The surface this nanobody covers is a largely helical patch on ParA, a chromosome partitioning protein from Aeromonas, where nonpolar side chains lie among charged ones. All structures and outcomes here are computational predictions, likely but not verified by measurement.

Target sequence, possibly a single domain: MVVAHSKGGTGKTTAAVQLAGEMGITTLVDLDRHLCLATMNELRPDDMKWRLHSNVTGEQLAALIESDQDLLIDCGGYDSNLTRAAIAYSDIVICPANDDITELRGLVAFNDTLAEIEREYDLEQPLMGHVLTAKTHPSRRDFSRLTDAVASLPHLTMLTSKLSRRNDFGIMMDAGLGVTERTATAHSEAGKEVKALATEVMGILNS

Starting nanobody: QVQLQESGGGLVQPGGSLRLSCAASGTISSIEQMGWYRQAPGKERELVASIFDDGTALYAESVEGRFTISRDNVKNTLYLQMNSLKPEDTAMYYCRDWDSDSWGQGTQVTVSS

In silico complex, binder last:
Amino acid sequence: MVVAHSKGGTGKTTAAVQLAGEMGITTLVDLDRHLCLATMNELRPDDMKWRLHSNVTGEQLAALIESDQDLLIDCGGYDSNLTRAAIAYSDIVICPANDDITELRGLVAFNDTLAEIEREYDLEQPLMGHVLTAKTHPSRRDFSRLTDAVASLPHLTMLTSKLSRRNDFGIMMDAGLGVTERTATAHSEAGKEVKALATEVMGILNS
Amino acid sequence: QVQLQESGGGLVQPGGSLRLSCAASGTISSIEQMGWYRQAPGKERELVASIFDDGTALYAESVEGRFTISRDNVKNTLYLQMNSLKPEDTAMYYCRDWDSDSWGQGTQVTVSS
Repeated sequence: MVVAHSKGGTGKTTAAVQLAGEMGITTLVDLDRHLCLATMNELRPDDMKWRLHSNVTGEQLAALIESDQDLLIDCGGYDSNLTRAAIAYSDIVICPANDDITELRGLVAFNDTLAEIEREYDLEQPLMGHVLTAKTHPSRRDFSRLTDAVASLPHLTMLTSKLSRRNDFGIMMDAGLGVTERTATAHSEAGKEVKALATEVMGILNS
Repeated sequence: QVQLQESGGGLVQPGGSLRLSCAASGTISSIEQMGWYRQAPGKERELVASIFDDGTALYAESVEGRFTISRDNVKNTLYLQMNSLKPEDTAMYYCRDWDSDSWGQGTQVTVSS
């Protein structure tokens, strides 16, 4: 599984941490130049540390992809040979975004990148990015700017799930944890959003 | 507050052309994205085309290659050049400015033999 967006994308690290926690993924690859997952992993309790791979080579990445383990790869917003390989060989690509103009321009650029990867790797199936509405106000109901833009982009499709702007995400991220990794927050509104997202992602993976 | 006024609609035969205009007026800050929606009778409103302030344009699949969206940032005017018109293009066409969340009143386009 890959979490990626073009430069300046919103909510990538939050989405990665939340999905890893709810889906029980404990082997992560951090391709982000800022190594945000390493910082999160240092905060995690000793009995909950991820098997985190940072600063990997192309050969190390290929070995991880070829393994029989579940992987979450955080590509960040940086377009590189490594991030393109991770996307090309992924089972699903998750693209967190909101409808700010910078985010919409980033999605247009990422759609073009997905088209290039599909051609470069001669993929047998269409390469799709699944757009996750991220970091919007919890009461917000009109996402037409985002959904209409995505409908015009052939390599992107909308997830129905969202990760809203909620305090519980921030509080748990200060501990390096997903909201569903602790009983106190697992049944919160943030926890419900994460569970719905993970269910939708698993539905796509099993289809 | 931004006011949007569409013009240029009308009756045209299949294969014909029309050029829609949308003039923006009022208190105008930065306008980063504008677009055209259409609504045919009994159907939901759909995005036809949109354009960013840098000229990047998005088109619905049904109109790509036939319609061209453009904007004049000096006049704050949005255009839609519609070529090779088909009866299924018949609809009320609405201008939108996302930054002010403003809509025009619409201009009717009818494509009929």

Numbering runs sequentially along each chain, not by an antibody scheme. At the outset, the binder's CDR1 and CDR2 face the target's I101 and R105, with CDR2 extending to V108, A149 and L153. CDR1 and CDR3 meet target R145, while framework residues Y37 and L47 lie against target D148. Each round is compared with the reference, the best design so far.

## Round 1: W98F

W98F shrinks the CDR3 ring that rests against target R145. The calculation shows no real preference, so the starting design remains the reference. F98 keeps the contact, suggesting that either ring serves in this pose. Binder D101 also comes near the like-charged target D142.

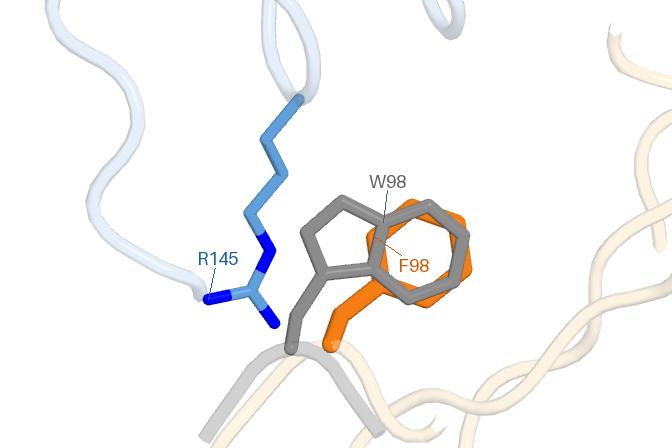
W98F beside target R145, with the old side chain in gray, the new one in orange and the target in blue. In every panel, a dashed line is a polar contact in that particular model; only those that persist from model to model count as bonds in the text.

## Round 2: F52W/W98E

F52W/W98E enlarges the CDR2 ring lying on target I101 and R105 and puts an acid in place of the ring on R145. The pair is strongly disfavored by the calculation, and no reliable pose emerges. Crowding at 52 or lost packing at 98 could be responsible.

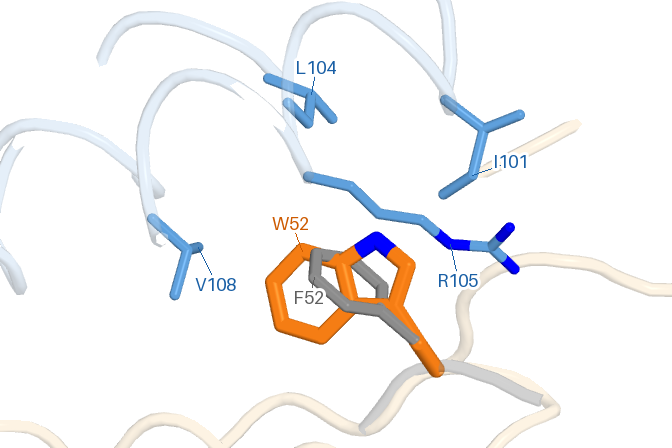
F52W overlaid on the reference pose, with target I101, L104, R105 and V108.

## Round 3: D53E/D54E/L58G/W98Y

In CDR2, D53 forms a salt bridge with target R105, D54 grazes it, and L58 covers target V108, A149 and L153. D53E/D54E/L58G/W98Y alters these along with the ring on R145. The calculation strongly disfavors the set and cannot place the binder with confidence. Stripping away the leucine's hydrophobic contact is a plausible cause, though it is not isolated.

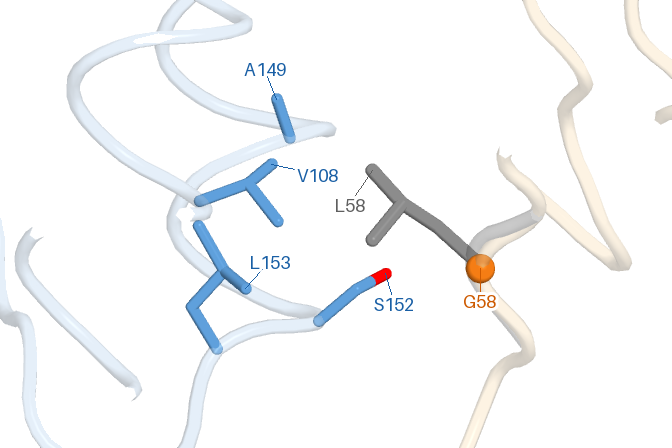
L58G overlaid on the reference pose, with target V108, A149, S152 and L153.

## Round 4: T56S

T56S removes a methyl group from a CDR2 residue that only brushes target V108. Small as it is, the substitution is strongly disfavored, leaving no dependable pose. So light a contact does not explain the result.

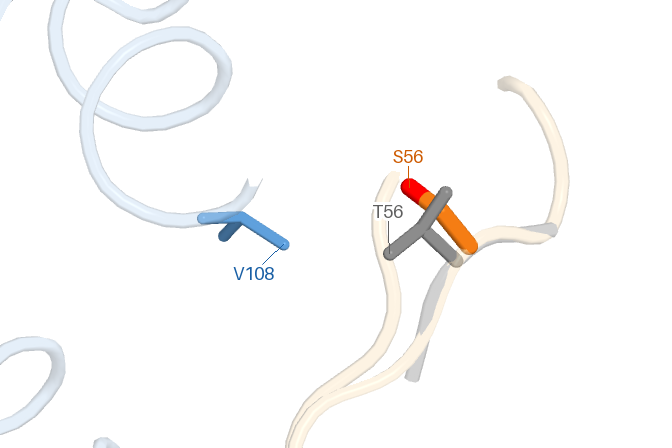
T56S near target V108.

## Round 5: S30D/Q33W/L58G/W98L

In CDR1, S30 has no lasting target contact and Q33 hydrogen-bonds to target R145. S30D/Q33W/L58G/W98L changes both, together with the leucine on the hydrophobic patch and the ring on R145. The calculation comes down heavily against this combination, whose pose is uncertain. Lost packing at 58 and 98 may contribute, but the effects cannot be separated.

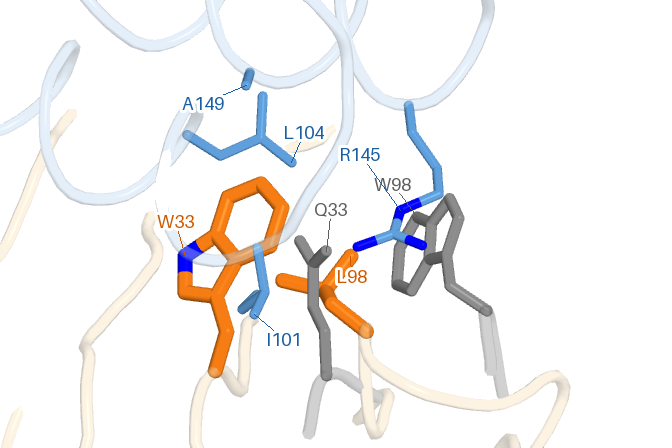
Q33W and W98L, with target I101, L104, R145 and A149.

## Round 6: Q33W/R96S

Q33W/R96S replaces the glutamine bonded to target R145 and shortens a CDR3 arginine that skims target S144. This pair is favored by the calculation and becomes the reference.

W33 now packs against target I101, and S96 hydrogen-bonds to R145. The binder's Y37 switches its hydrogen bond from D148 to R145, E32 gains a salt bridge with R105, and L47 picks up A149 as L58 leaves it. Binder D99 loses its salt bridge to R145. Added nonpolar contact and one less positive charge near R145 may both help, but neither substitution can take the credit alone.

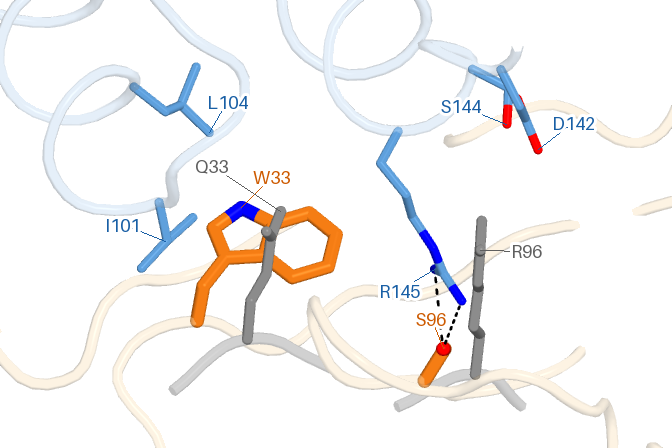
Q33W and R96S, with target I101, L104, D142, S144 and R145.

## Round 7: W98F

W98F returns in a new setting. W98 now sits among target I101, L104, R145, L146 and A149 and hydrogen-bonds to the backbone of the target's D99. This time the calculation strongly disfavors it, finding no convincing pose. Phenylalanine fills less space and lacks the indole NH, which probably matters more here than in the shallower contact of round 1.

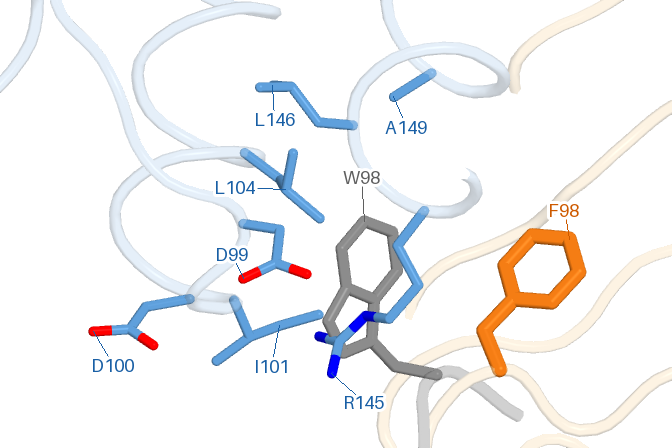
W98F amid target D99, D100, I101, L104, R145, L146 and A149.

## Round 8: F52D/W98D

F52D/W98D puts aspartates in place of that enclosed tryptophan and of the phenylalanine spanning target I101, L104, R105 and V108. The result is strongly disfavored, with no trustworthy placement. Short, charged side chains are probably poor replacements for rings on these largely nonpolar surfaces, even with target arginines nearby.

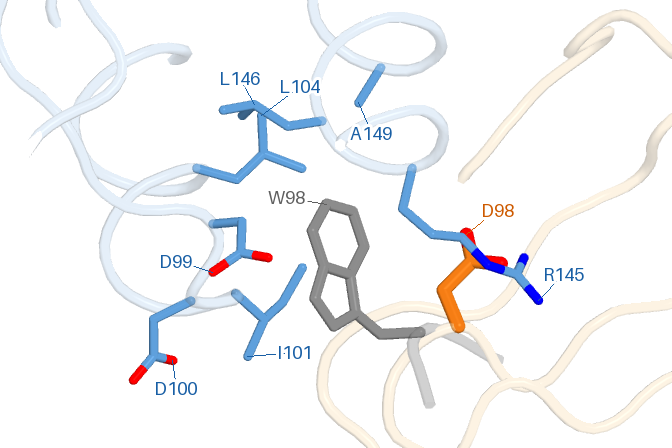
W98D overlaid on the reference pose, with target residues including I101, L104, R145 and A149.

## Round 9: E32L/W33H/D53R/T56S

E32 and W33 both touch target I101, E32 and D53 pair with R105, and T56 lightly meets V108. E32L/W33H/D53R/T56S changes them all. The calculation weighs heavily against the variant and yields no reliable complex. An arginine facing R105 could be repelled, but T56S was already damaging by itself in the starting design.

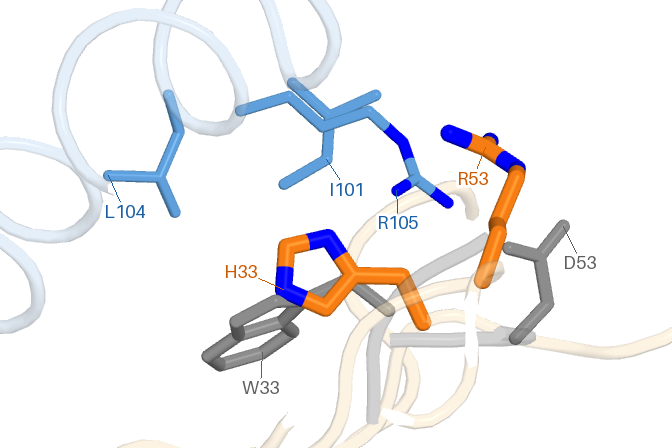
W33H and D53R overlaid on the reference pose, with target I101, L104 and R105.

## Round 10: Y59F/W98R/D99Q/S100E

Y59F/W98R/D99Q/S100E changes a CDR2 tyrosine that grazes target S152 and a stretch of CDR3. There, W98 is enclosed, D99 has no steady partner, and S100 makes a backbone hydrogen bond with target R145. The calculation favors the set, and it is carried forward whole.

R98 forms a salt bridge with target D148, hydrogen-bonds to S144, and both packs against R145 and makes a backbone hydrogen bond with it, despite their like charges. F59 still grazes S152, Q99 just reaches R145, and E100 has no stable contact. W33 spreads onto L104, R145 and A149, while Y37 and S96 release R145 and L47 leaves A149. W33 seems to inherit much of the packing of W98 as arginine adds polar anchoring, although no variant isolates this.

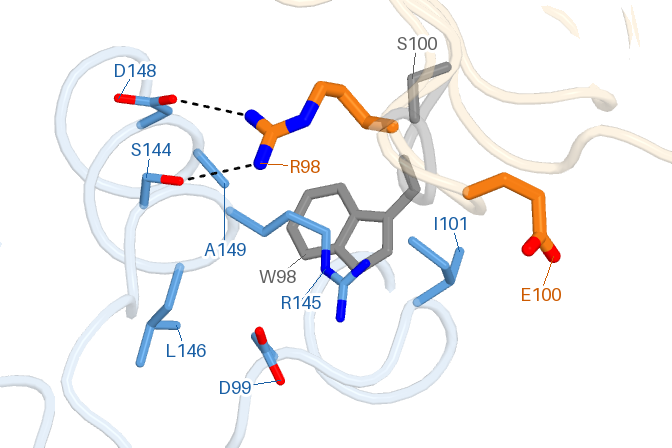
W98R and S100E, with target residues including S144, R145 and D148.

## Round 11: W33Y

W33Y puts a smaller ring where tryptophan contacts target I101, L104, R145 and A149. It is favored by the calculation and gives the next reference. Y33 keeps these contacts except A149, which binder L58 regains while leaving S152. Binder Q99 settles on I101, and Y37 loses a hydrogen bond to D148. Tyrosine may preserve the useful packing while letting its neighbors fit better.

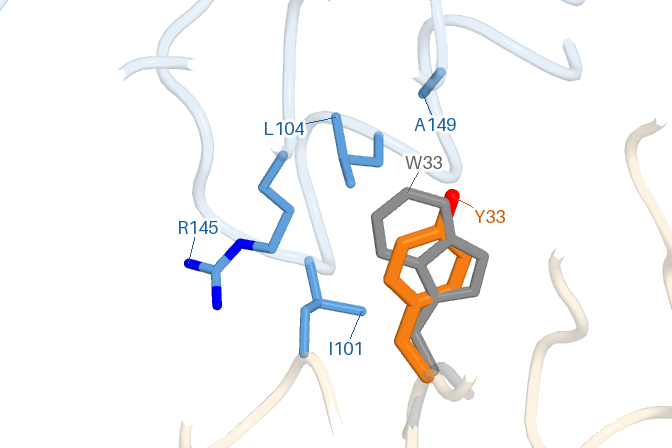
W33Y with target I101, L104, R145 and A149.

## Round 12: D54Q

D54Q neutralizes and lengthens a CDR2 residue that by now forms a salt bridge with target R105. The calculation strongly disfavors it, and the pose becomes uncertain. Since nothing else is substituted, the short acid itself appears important, probably through that charge pair.

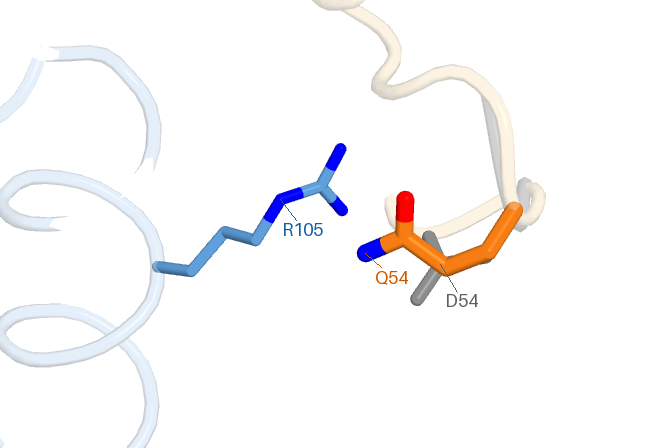
D54Q overlaid on the reference pose, beside target R105.

## Round 13: Y33P/R98Y

Y33P/R98Y replaces the ring on target I101, L104 and R145 and the arginine engaging S144, R145 and D148. Together they are heavily disfavored, and no credible pose remains. Proline offers little of the ring's surface and may distort CDR1, while tyrosine cannot form the salt bridge. Either loss might suffice.

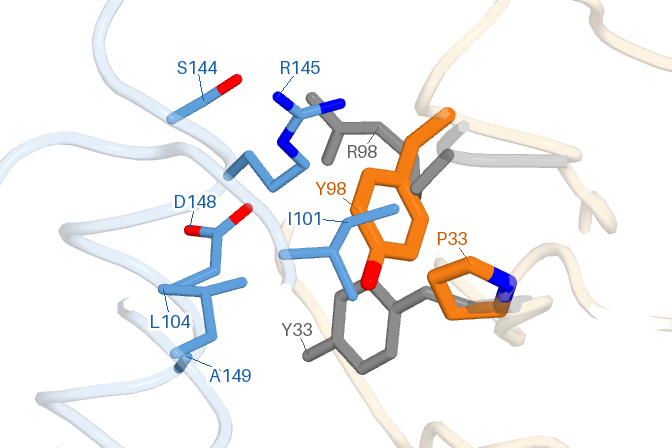
R98Y and Y33P overlaid on the reference pose, with target residues including I101, L104, R145 and D148.

## Round 14: E32R

E32R reverses the charge of a residue that lies on target I101 and pairs with R105. The calculation is essentially indifferent, and the reference keeps E32. R32 holds on to I101 and hydrogen-bonds to target T102 instead. That bond may offset the lost salt bridge, with binder D53 and D54 still available to R105.

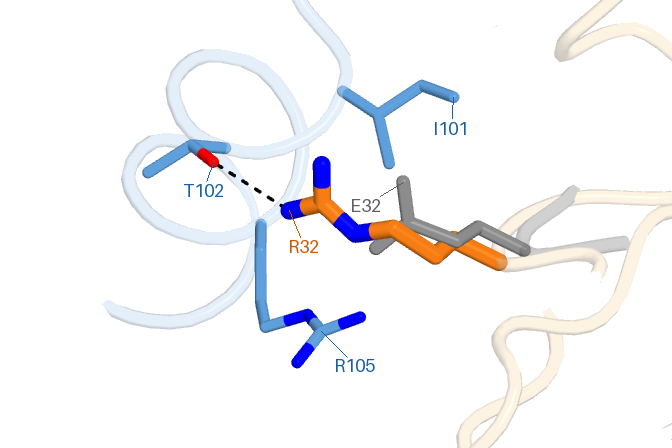
E32R with target I101, T102 and R105.

## Round 15: D53Y

D53Y exchanges an aspartate paired with target R105 for an aromatic ring. The substitution is disfavored by the calculation, though a pose survives. Y53 finds no steady contact, so the salt bridge is apparently lost with nothing in return.

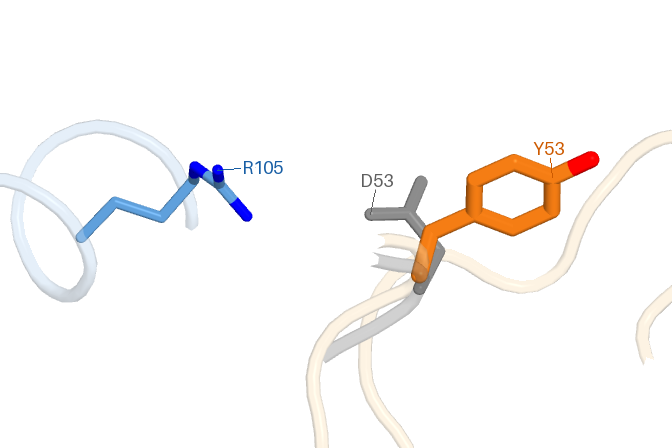
D53Y near target R105.

## Round 16: E32Y/Y33D/D54E/R98Y

E32Y/Y33D/D54E/R98Y changes E32 and D54, both paired with target R105, the ring on I101 and L104, and the arginine paired with D148. The calculation strongly disfavors the combination, giving no secure pose. Charge against a nonpolar surface and lost salt bridges are both plausible causes, but the individual costs are unknown.

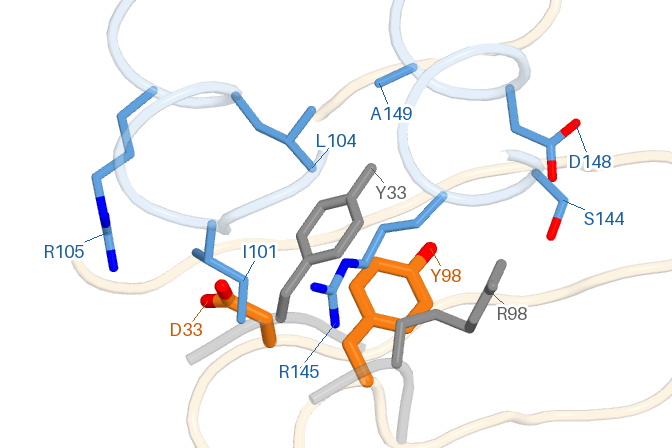
Y33D and R98Y overlaid on the reference pose, with target residues including I101, L104, R145 and D148.

## Round 17: F52L/F59A

F52L/F59A trims the ring spanning target I101, L104, R105 and V108 and another that only skims S152. This pair is strongly disfavored by the calculation, with no well-defined pose. Leucine may cover the helix less well, or F59 may support the binder's own structure.

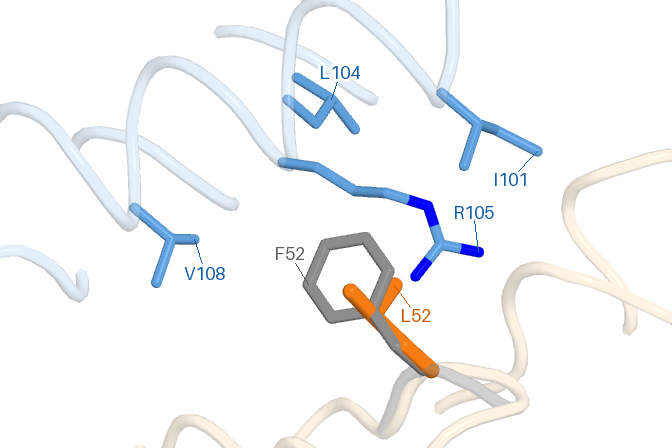
F52L overlaid on the reference pose, with target I101, L104, R105 and V108.

## What the target wants

The best design is the reference from round 11, carrying Q33Y/Y59F/R96S/W98R/D99Q/S100E relative to the start. The calculation favors it strongly over the starting nanobody and models its interface with confidence.

Final sequence: QVQLQESGGGLVQPGGSLRLSCAASGTISSIEYMGWYRQAPGKERELVASIFDDGTALFAESVEGRFTISRDNVKNTLYLQMNSLKPEDTAMYYCSDRQEDSWGQGTQVTVSS

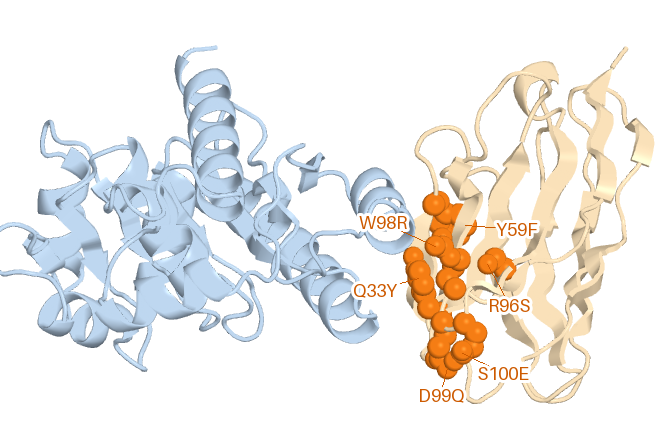
The final complex, with the target in pale blue, the binder in pale orange and side chains that differ from the start as orange spheres.

The predictions favor a hydrophobic center with matched charges around it. At binder position 33, an aromatic ring covers target I101, L104 and R145, with tyrosine preferred to tryptophan in the later setting. F52 covers the helix from I101 to V108, and L58 continues onto A149 and L153. Every variant changing 52 or 58 fares badly, though always alongside other substitutions.

Around that center, the predictions favor aspartates at 53 and 54 facing target R105. The best design also has a long, positive side chain at 98 reaching target D148 and S144, introduced with other changes, and a small serine at 96. Position 32 is more forgiving, accepting glutamate or arginine against I101.

The changes to avoid, by these predictions, are removing either aspartate's charge, putting small or acidic side chains at 33, 52 or 58, and trimming T56, whose importance remains unexplained. As W98F shows, a substitution tolerated in one modelled pose can be costly once its neighbors change.